A site made of exposed strands and loops poses a mixed chemical problem: a binder must satisfy backbone polar groups, accommodate charged side chains and cover glycines that offer no side chain to grip. Here the site lay on glutathione-specific gamma-glutamylcyclotransferase from Roseateles, and the binder was a helical minibinder of 85 residues.

Target sequence: MSVVERLSEPESPPASAAPCDEAAAARSWQIRSRQLLEEHLQRVRGQDLHVFAYGSLIWRPDFDYEAHTLARVQGYHRALRMRSRVYRGTPELPGLVLALLSGGSCTGLVYRIGARRAEAVLRQVWEREMVTGAYQPRWLRCHPCQGSRSSSHPTLSALGFTLSRHSPNCSDVLDDAQMLSVLRHARGRAGSSMEYLERTVLSLRQHGLRDRELERLYALALKTGLGTALR

Starting binder sequence: MSRRKKLEEFTDDELDDLAEAHAAYMQSLPPGDPDAIKLHDLAEAAGDAGDRARNLELAEVNAEIMRERLPADDPELQRIERILE

Predicted structure:
């Protein structure tokens, strides 16, 4: 029972080559992040908060919530494209964690947090997801569904965090050999990139979700001997 | 005159730009908008996917909707048309 079991959100703490530029960028980002947070807090004042989870928030939300439902976001997809330089890799050999990238669609969970806790949970999720400023907070239109099928329930506006494809933290598209090399070799304070992929796939399956690309990558990794027994 | 560009004729950057334009436009539409419903239904039939072929298909339908609703000189529409050409 350690803090490690709470595996932090998909994030990549800053680790770059230019110390002076890093310090100035970190201060500027912190000011911008606080301004955005205040805007989001004003928007949810007196209202329930919905949070869209596509990755580690599915298996480790770390906040109290009143309900959750399966929902689909159109226009964004789940991808193993966020560089991780501390928790699932190192600066010298970064790992990969999930991001929500433009294009396609994504089925995940929408958590509902009651109005009384909305501000506190928003601050908590913000601290977890906005560490480097790599993610962009967005109010996503989410369509409740039952498994892969749409529901007639009203759409929900939920806070989610997307990654710009132009972010320096968004990895290039990797071929399978490059991806397998990352899964095999990248590890950080929270464990390996392979462990992250495995936990994610298993958690999605527990909710009746099969992400086509993650299932393909997981099957490929297992075929090359990267399964749980070897971690 | 011009033929429809095939998937393999797009660079990764072009497909990424189309996907970003699709996401932005889809999220800007009101929830009950018939075009938002059309795009949702198309994406639902394919399931969760982020592959290049699917992203291009969604971007092409998105562009058809934009052509019907936006003036031809709309800067974002013009940018998308240049990529699709």
């Amino acid at each position: 029972m350690s803090v490690v079991e709470r595996l932090s959100e998909p994030e990549s703490p800053p680790a770059s080559a230019a110390p002076c530029d890093e310090a100035a960028a970190a201060r500027s980002w912190q000011i911008r992040s606080r301004q955005l947070l205040e805007e989001h807090l004003q928007r949810v004042r007196g209202q329930d908060l919905h949070v869209f989870a596509y990755g580690s928030l599915i298996w480790r939300p770390d906040f109290d919530y009143e309900a959750h439902t399966l929902a689909r976001v159109q226009g964004y997809h789940r991808a193993l494209r966020m560089r991780s330089r501390v928790y699932r890799g190192t600066p010298e050999l970064p790992g990969l964690v999930l991001a929500l990238l433009s294009g396609g669609s994504c089925t995940g969970l929408v958590y509902r947090i009651g109005a009384r806790r909305a501000e506190a949970v928003l601050r908590q999720v913000w601290e977890r997801e906005m560490v480097t400023g790599a993610y962009q907070p967005r109010w996503l239109r989410c369509h409740p569904c039952q498994g892969s099928r749409s529901s007639s329930h009203p759409t929900l506006s939920a806070l989610g965090f997307t990654l710009s494809r132009h972010s320096p933290n968004c990895s290039d598209v990797l071929d399978d050999a490059q991806m397998l090399s990352v899964l095999r070799h990248a590890r950080g304070r929270a464990g390996s990139s392979m462990e992250y992929l495995e936990r994610t796939v298993l958690s999605l399956r527990q909710h009746g979700l099969r992400d086509r690309e993650l299932e393909r990558l997981y099957a490929l990794a297992l075929k090359t001997g990267l399964g749980t027994a070897l971690r | 005159m011009s033929r429809r560009k095939k998937l393999e004729e797009f660079t990764d950057d072009e497909l990424d730009d189309l996907a970003e334009a699709h996401a932005a436009y889809m999220q800007s539409l009101p929830p009950g908008d018939p075009d938002a419903i059309k795009l949702h239904d198309l994406a639902e039939a394919a399931g969760d996917a982020g592959d290049r072929a699917r992203n291009l298909e969604l971007a092409e339908v998105n562009a058809e909707i934009m052509r019907e609703r936006l003036p031809a000189d709309d800067p974002e529409l013009q940018r998308i048309e240049r990529i699709l050409e």

All structures and binding outcomes described here were computed, and none came from experiment. Each trial made one or more swaps in the binder and was compared with the baseline, the best design up to that point.

## Trial 1: D16Q+L29W

Binder D16, in helix 1, formed a salt bridge with target R165, while the backbone of binder loop residue L29 hydrogen-bonded to target R141. Together, D16Q+L29W was expected to hurt, and the starting design remained the baseline. The variant could not be placed reliably on the target. Either the lost charge or the bulky tryptophan could have been responsible.

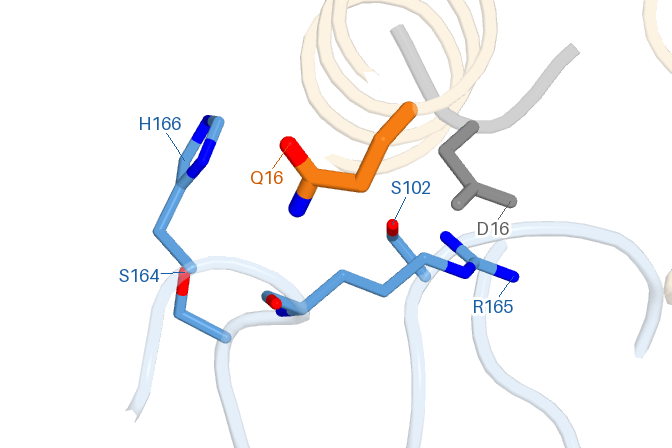
D16Q is shown with the old side chain in gray, the new one in orange and target S102, S164, R165 and H166 in blue. Each close-up shows one of several predicted models, with close polar atoms joined by dashes; only those that persist from model to model count as bonds in the text.

## Trial 2: A23S

The swap A23S added a hydroxyl to a helix 1 alanine that rested against target G75, Y76 and S102. It was expected to make little difference and was not kept. Serine preserved the packing and hydrogen-bonded to the backbone of target G75 and G103. A hydroxyl must shed water to enter an interface, so the new bonds may only have repaid that cost.

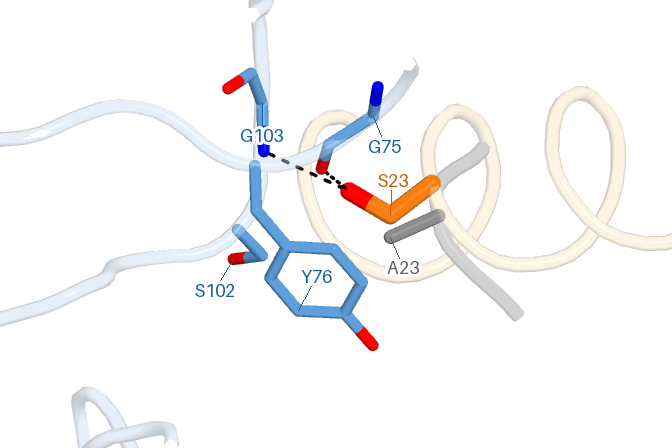
A23S is shown with target G75, Y76, S102 and G103.

## Trial 3: D17P+A19P

In helix 1, D17 had no consistent partner and A19 lay against target S102. Replacing both with proline was expected to hurt, so the baseline stood. No dependable binding geometry emerged. Proline lacks the amide hydrogen that a helix uses for internal bonding, making distortion a likely cause, although neither swap was tested alone.

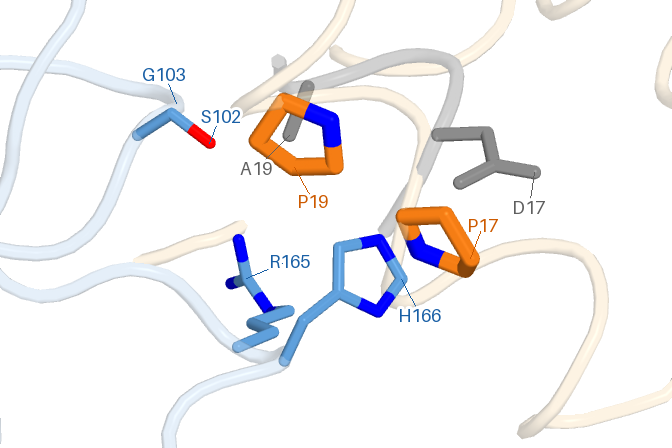
D17P+A19P is shown with target S102, G103, R165 and H166.

## Trial 4: H40D

Binder H40, in helix 2, hydrogen-bonded to target Q74 and leaned on both Q74 and H143. H40D was expected to help greatly, and the variant became the baseline.

The aspartate formed a salt bridge with target R141 and a hydrogen bond to H143. Elsewhere, binder D17 and E20 gained hydrogen bonds to target H166 and S164, respectively, while the backbone of binder Q27 lost its bond to R141. The gain probably came from holding a negative charge at a suitable distance from the target's arginine and histidine.

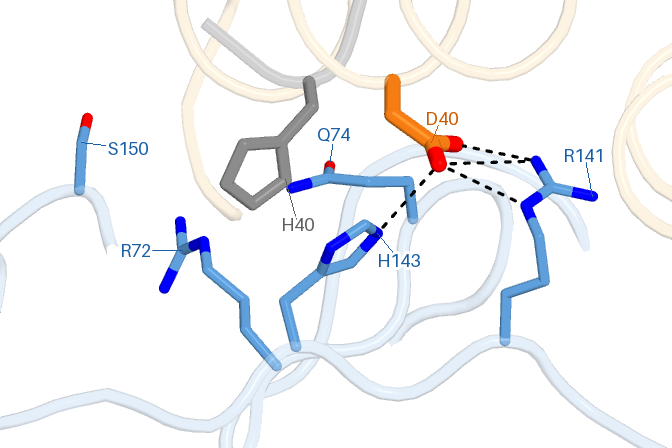
H40D is shown with target R72, Q74, R141, H143 and S150.

## Trial 5: Q27H

From helix 1, Q27 hydrogen-bonded to the backbone of target Q74 and R141 and nestled against Y76, L140 and R141. The swap to histidine was expected to help and was carried forward.

H27 kept the same partners, and some packing elsewhere disappeared, so the contacts alone did not explain the gain. Possibly the flat, less flexible ring supplied similar hydrogen bonds while giving up less freedom on binding.

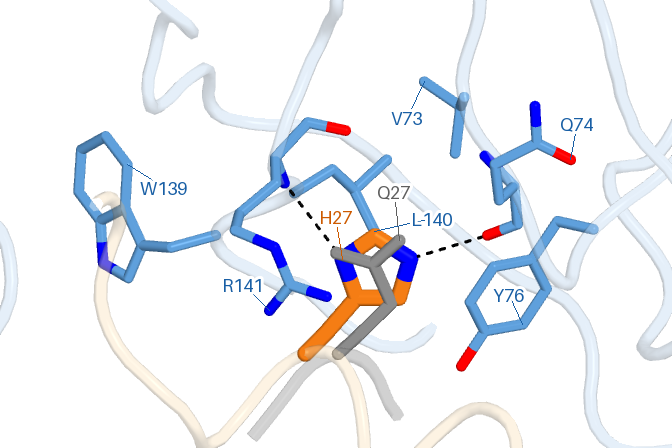
Q27H is shown with target V73, Q74, Y76, W139, L140 and R141.

## Trial 6: E44A

E44A trimmed a helix 2 glutamate that formed a salt bridge with target R72 and a hydrogen bond with Q74. Expected neither to help nor to hurt, it was set aside. The alanine only grazed Q74. The lost interactions apparently contributed little on balance, as can happen when water competes well for charged groups.

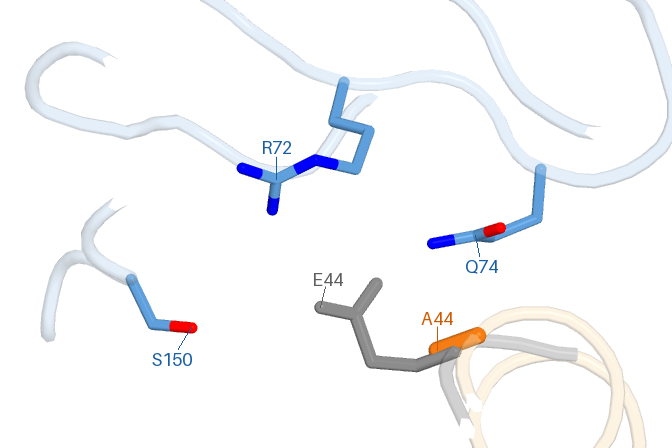
E44A is shown with target R72, Q74 and S150.

## Trial 7: E20H

Binder E20, in helix 1, touched target S102 and hydrogen-bonded to S164 and the backbone of R165. Histidine in its place was expected to hurt and was not adopted. H20 merely brushed target S102, Q136 and R138, and the binder shifted, its P31 and A36 losing contact with target R141. The ring probably could not reproduce the carboxylate's hold on the target loop.

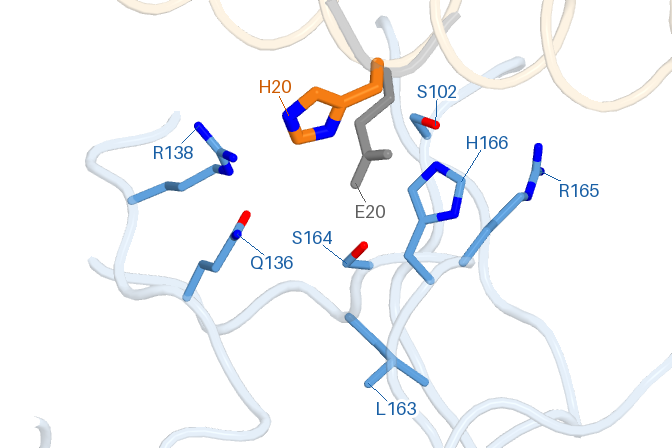
E20H is shown with target residues including S102, Q136, R138, S164 and R165.

## Trial 8: M26S

In helix 1, M26 rested on target Q74 and hydrogen-bonded through its backbone to R141. M26S was expected to help, and it joined the baseline.

Serine retained the backbone bond and added a side-chain hydrogen bond to R141. Binder L29 and P31 lost their contacts with that arginine, while binder N55 came against target G103. A small polar partner for R141 seems to have been worth more than methionine's packing.

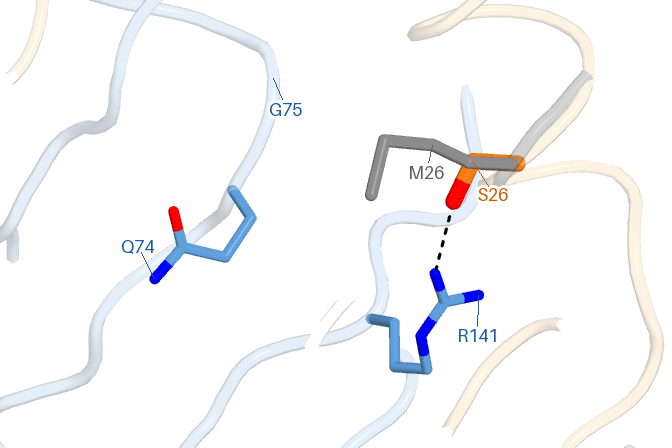
M26S is shown with target Q74, G75 and R141.

## Trial 9: A19L+G47F

This trial enlarged A19, which touched target S102 from helix 1, and G47, a helix 2 residue with no lasting target contact. A19L+G47F was expected to help, and both swaps were kept.

L19 settled against target G103, and F47 covered G75, G103 and G104, although binder E44, A49 and N55 lost contacts. Glycines leave backbone exposed for a large nonpolar group to lie on, which may explain the benefit. Neither swap could be credited separately.

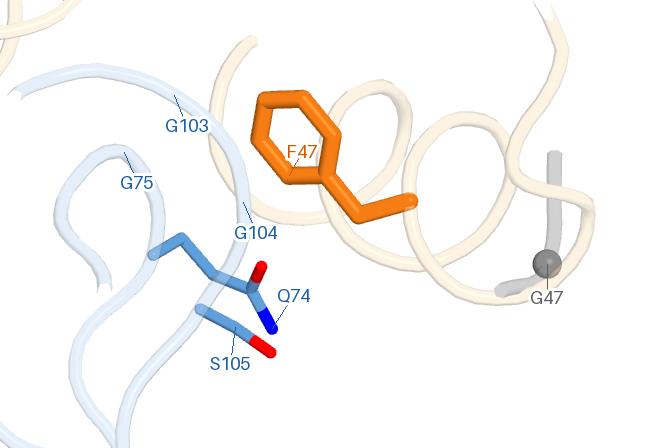
G47F is shown with target Q74, G75, G103, G104 and S105, with the old binder superimposed on the new pose.

## Trial 10: H27Y

Tyrosine replaced binder H27, which hydrogen-bonded to the backbone of target Q74 and R141 and lay against Y76, L140 and R141. The swap was expected to hurt, so histidine stayed. Y27 kept the packing and the bond to Q74 but lost the bond to R141, and binder A23 parted from target G75. The larger ring probably placed its polar group poorly for this stretch of backbone.

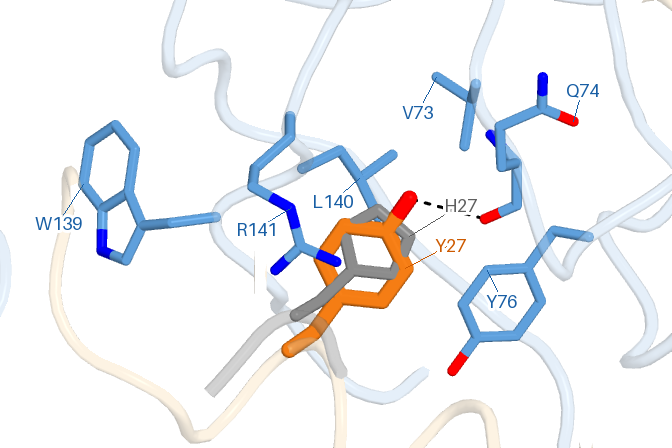
H27Y is shown with target V73, Q74, Y76, W139, L140 and R141.

## Trial 11: A24Q

Binder A24, in helix 1, made only glancing contact with target Y76 and R138. No appreciable change was expected from A24Q, and the baseline was retained. Glutamine lay against R138, but binder E20 lost its hydrogen bond to target S164. The gain and loss may have cancelled.

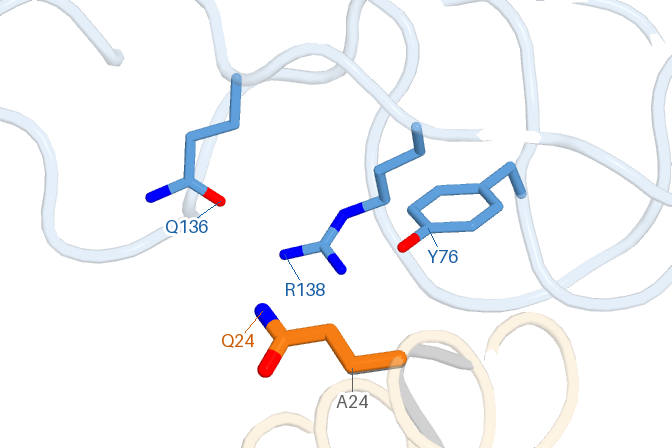
A24Q is shown with target Y76, Q136 and R138.

## Trial 12: E20Y+H27V

Binder E20 hydrogen-bonded to the target loop at S164 and R165, and binder H27 to the target backbone at Q74 and R141. E20Y+H27V was expected to hurt severely and was discarded. The complex had no reliable predicted arrangement. Tyrosine removed a carboxylate and valine's side chain cannot hydrogen-bond, so both attachment points may have suffered, in unknown proportions.

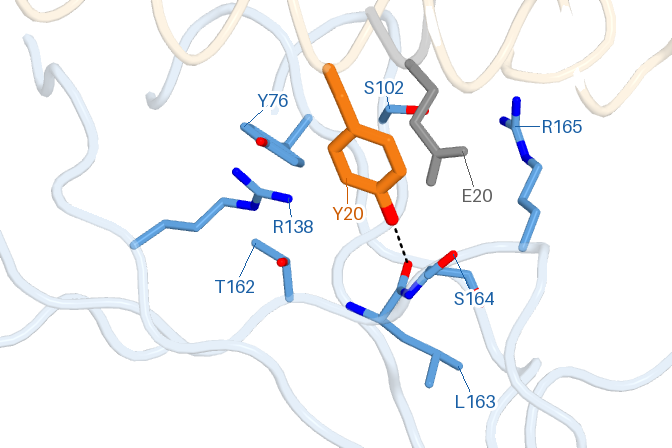
E20Y is shown with target residues including Y76, S102, R138, S164 and R165.

## Trial 13: A36R

The small A36 of helix 2 sat against target R141. Arginine here was expected to hurt badly, and alanine was retained. R36 found no stable partner, and the binder adopted a different pose. A long, positive side chain beside R141 would plausibly have caused both crowding and repulsion in the original arrangement.

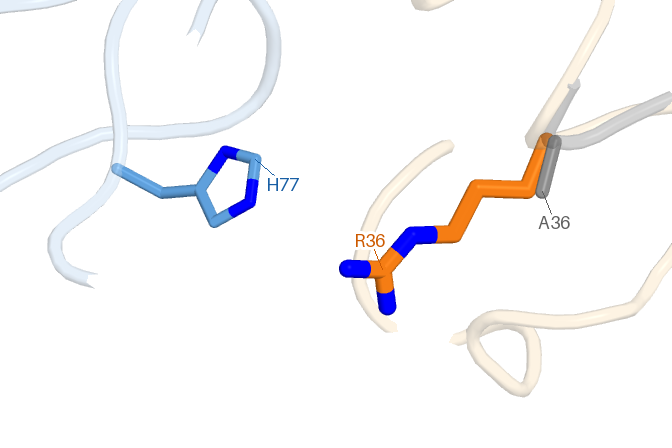
A36R is shown with target H77, with the old binder superimposed on the new pose.

## Trial 14: D17Q+A43L

Binder D17 hydrogen-bonded to target H166, and A43, in helix 2, touched target Q74. The combination D17Q+A43L was expected to hurt greatly and was dropped.

Q17 touched H166 without the hydrogen bond, while L43 lay against target G75 and made a backbone-to-backbone bond with G104. Among other rearrangements, binder A23 lost target G75 and binder A36 lost target R141. Leucine may have been too large for a close approach, but its effect could not be separated from that of D17Q.

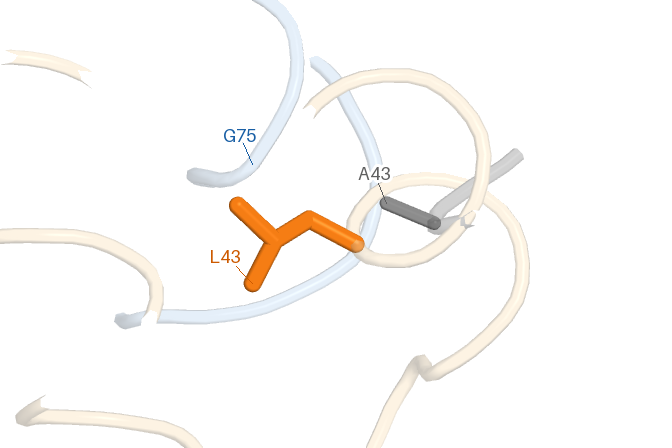
A43L is shown with target G75, with the old binder superimposed on the new pose.

## Trial 15: D40N

Binder D40 paired with target R141 and hydrogen-bonded to H143. D40N, which preserved its size but removed its charge, was expected to hurt severely and was rejected. Asparagine bonded to target Q74 instead. Binder S26 also lost its side-chain bond to R141, and binder A36 and A43 lost their packing, suggesting that the salt bridge had organized the surrounding contacts.

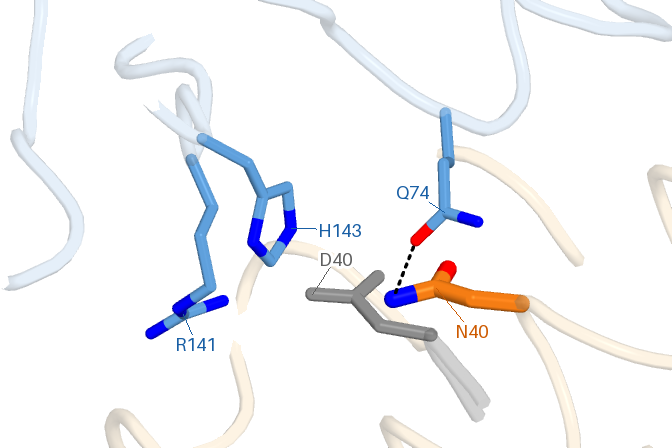
D40N is shown with target Q74, R141 and H143.

## Trial 16: D40S

D40S put a short, neutral hydroxyl in place of the carboxylate that engaged target R141 and H143. The baseline held, since the swap was expected to hurt badly. Serine only rested against target Q74, and the same contacts of binder S26, A36 and A43 disappeared. Hydrogen-bonding capacity alone was apparently no substitute for charge.

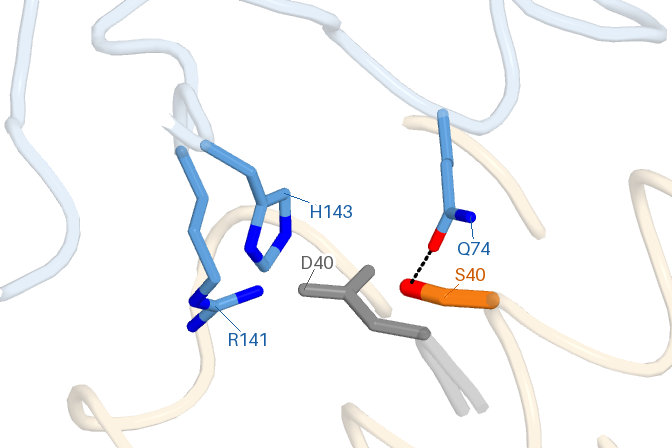
D40S is shown with target Q74, R141 and H143.

## Trial 17: D40E

D40E kept the charge facing target R141 and H143 but lengthened the side chain by a methylene group. It was expected to hurt greatly, and aspartate remained. Glutamate made no persistent target contact, and the binder shifted, losing contacts at its A23, S26 and A36. Taken with histidine, asparagine and serine, this suggested that the position needed both negative charge and short reach.

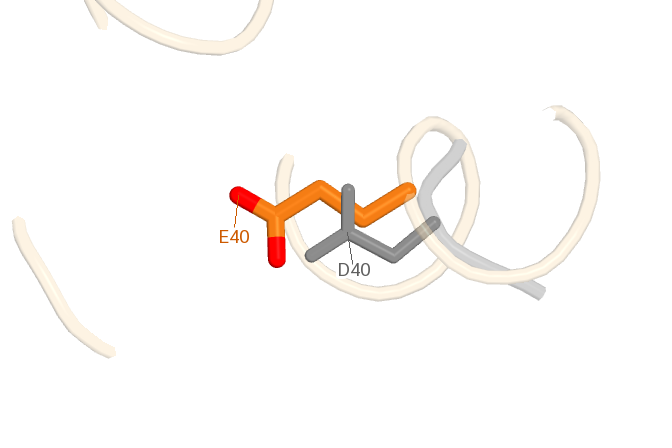
D40E is shown with the old binder superimposed on the new pose and no target residue near enough to draw.

## What the predictions favored

The best design was the baseline established in trial 9, carrying A19L+M26S+Q27H+H40D+G47F. Its interface was predicted with confidence, and its modelled binding was far better than that of the starting design.

Final binder sequence: MSRRKKLEEFTDDELDDLLEAHAAYSHSLPPGDPDAIKLDDLAEAAFDAGDRARNLELAEVNAEIMRERLPADDPELQRIERILE

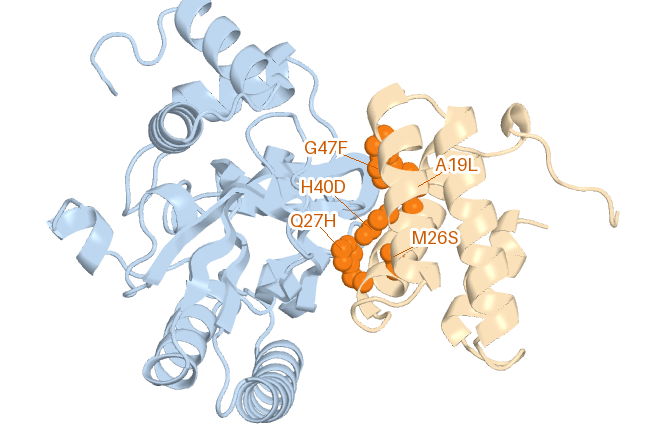
The final complex is shown with the target in pale blue, the binder in pale orange and side chains that differ from the start as orange spheres.

Above all, the predictions favored a binder fitted around target R141. That meant aspartate at binder position 40 for the salt bridge, a small hydroxyl at 26, a compact alanine at 36, and histidine at 27 to bond with the target backbone. They also favored glutamate at 20 for the target loop at S164 and R165, and nonpolar leucine and phenylalanine at 19 and 47, tested only together, over the target's glycines.

They disfavored neutralizing or lengthening binder residue 40, arginine at 36, tyrosine at 27 and histidine at 20. Paired swaps gave less direct warnings against prolines in helix 1, bulk at 29 or 43, and loss of the acids at 16 or 17. Added contacts at 23 and 24 and the salt bridge at 44 mattered little, so the predictions appeared to reward well-placed charge and shape more than extra contacts as such.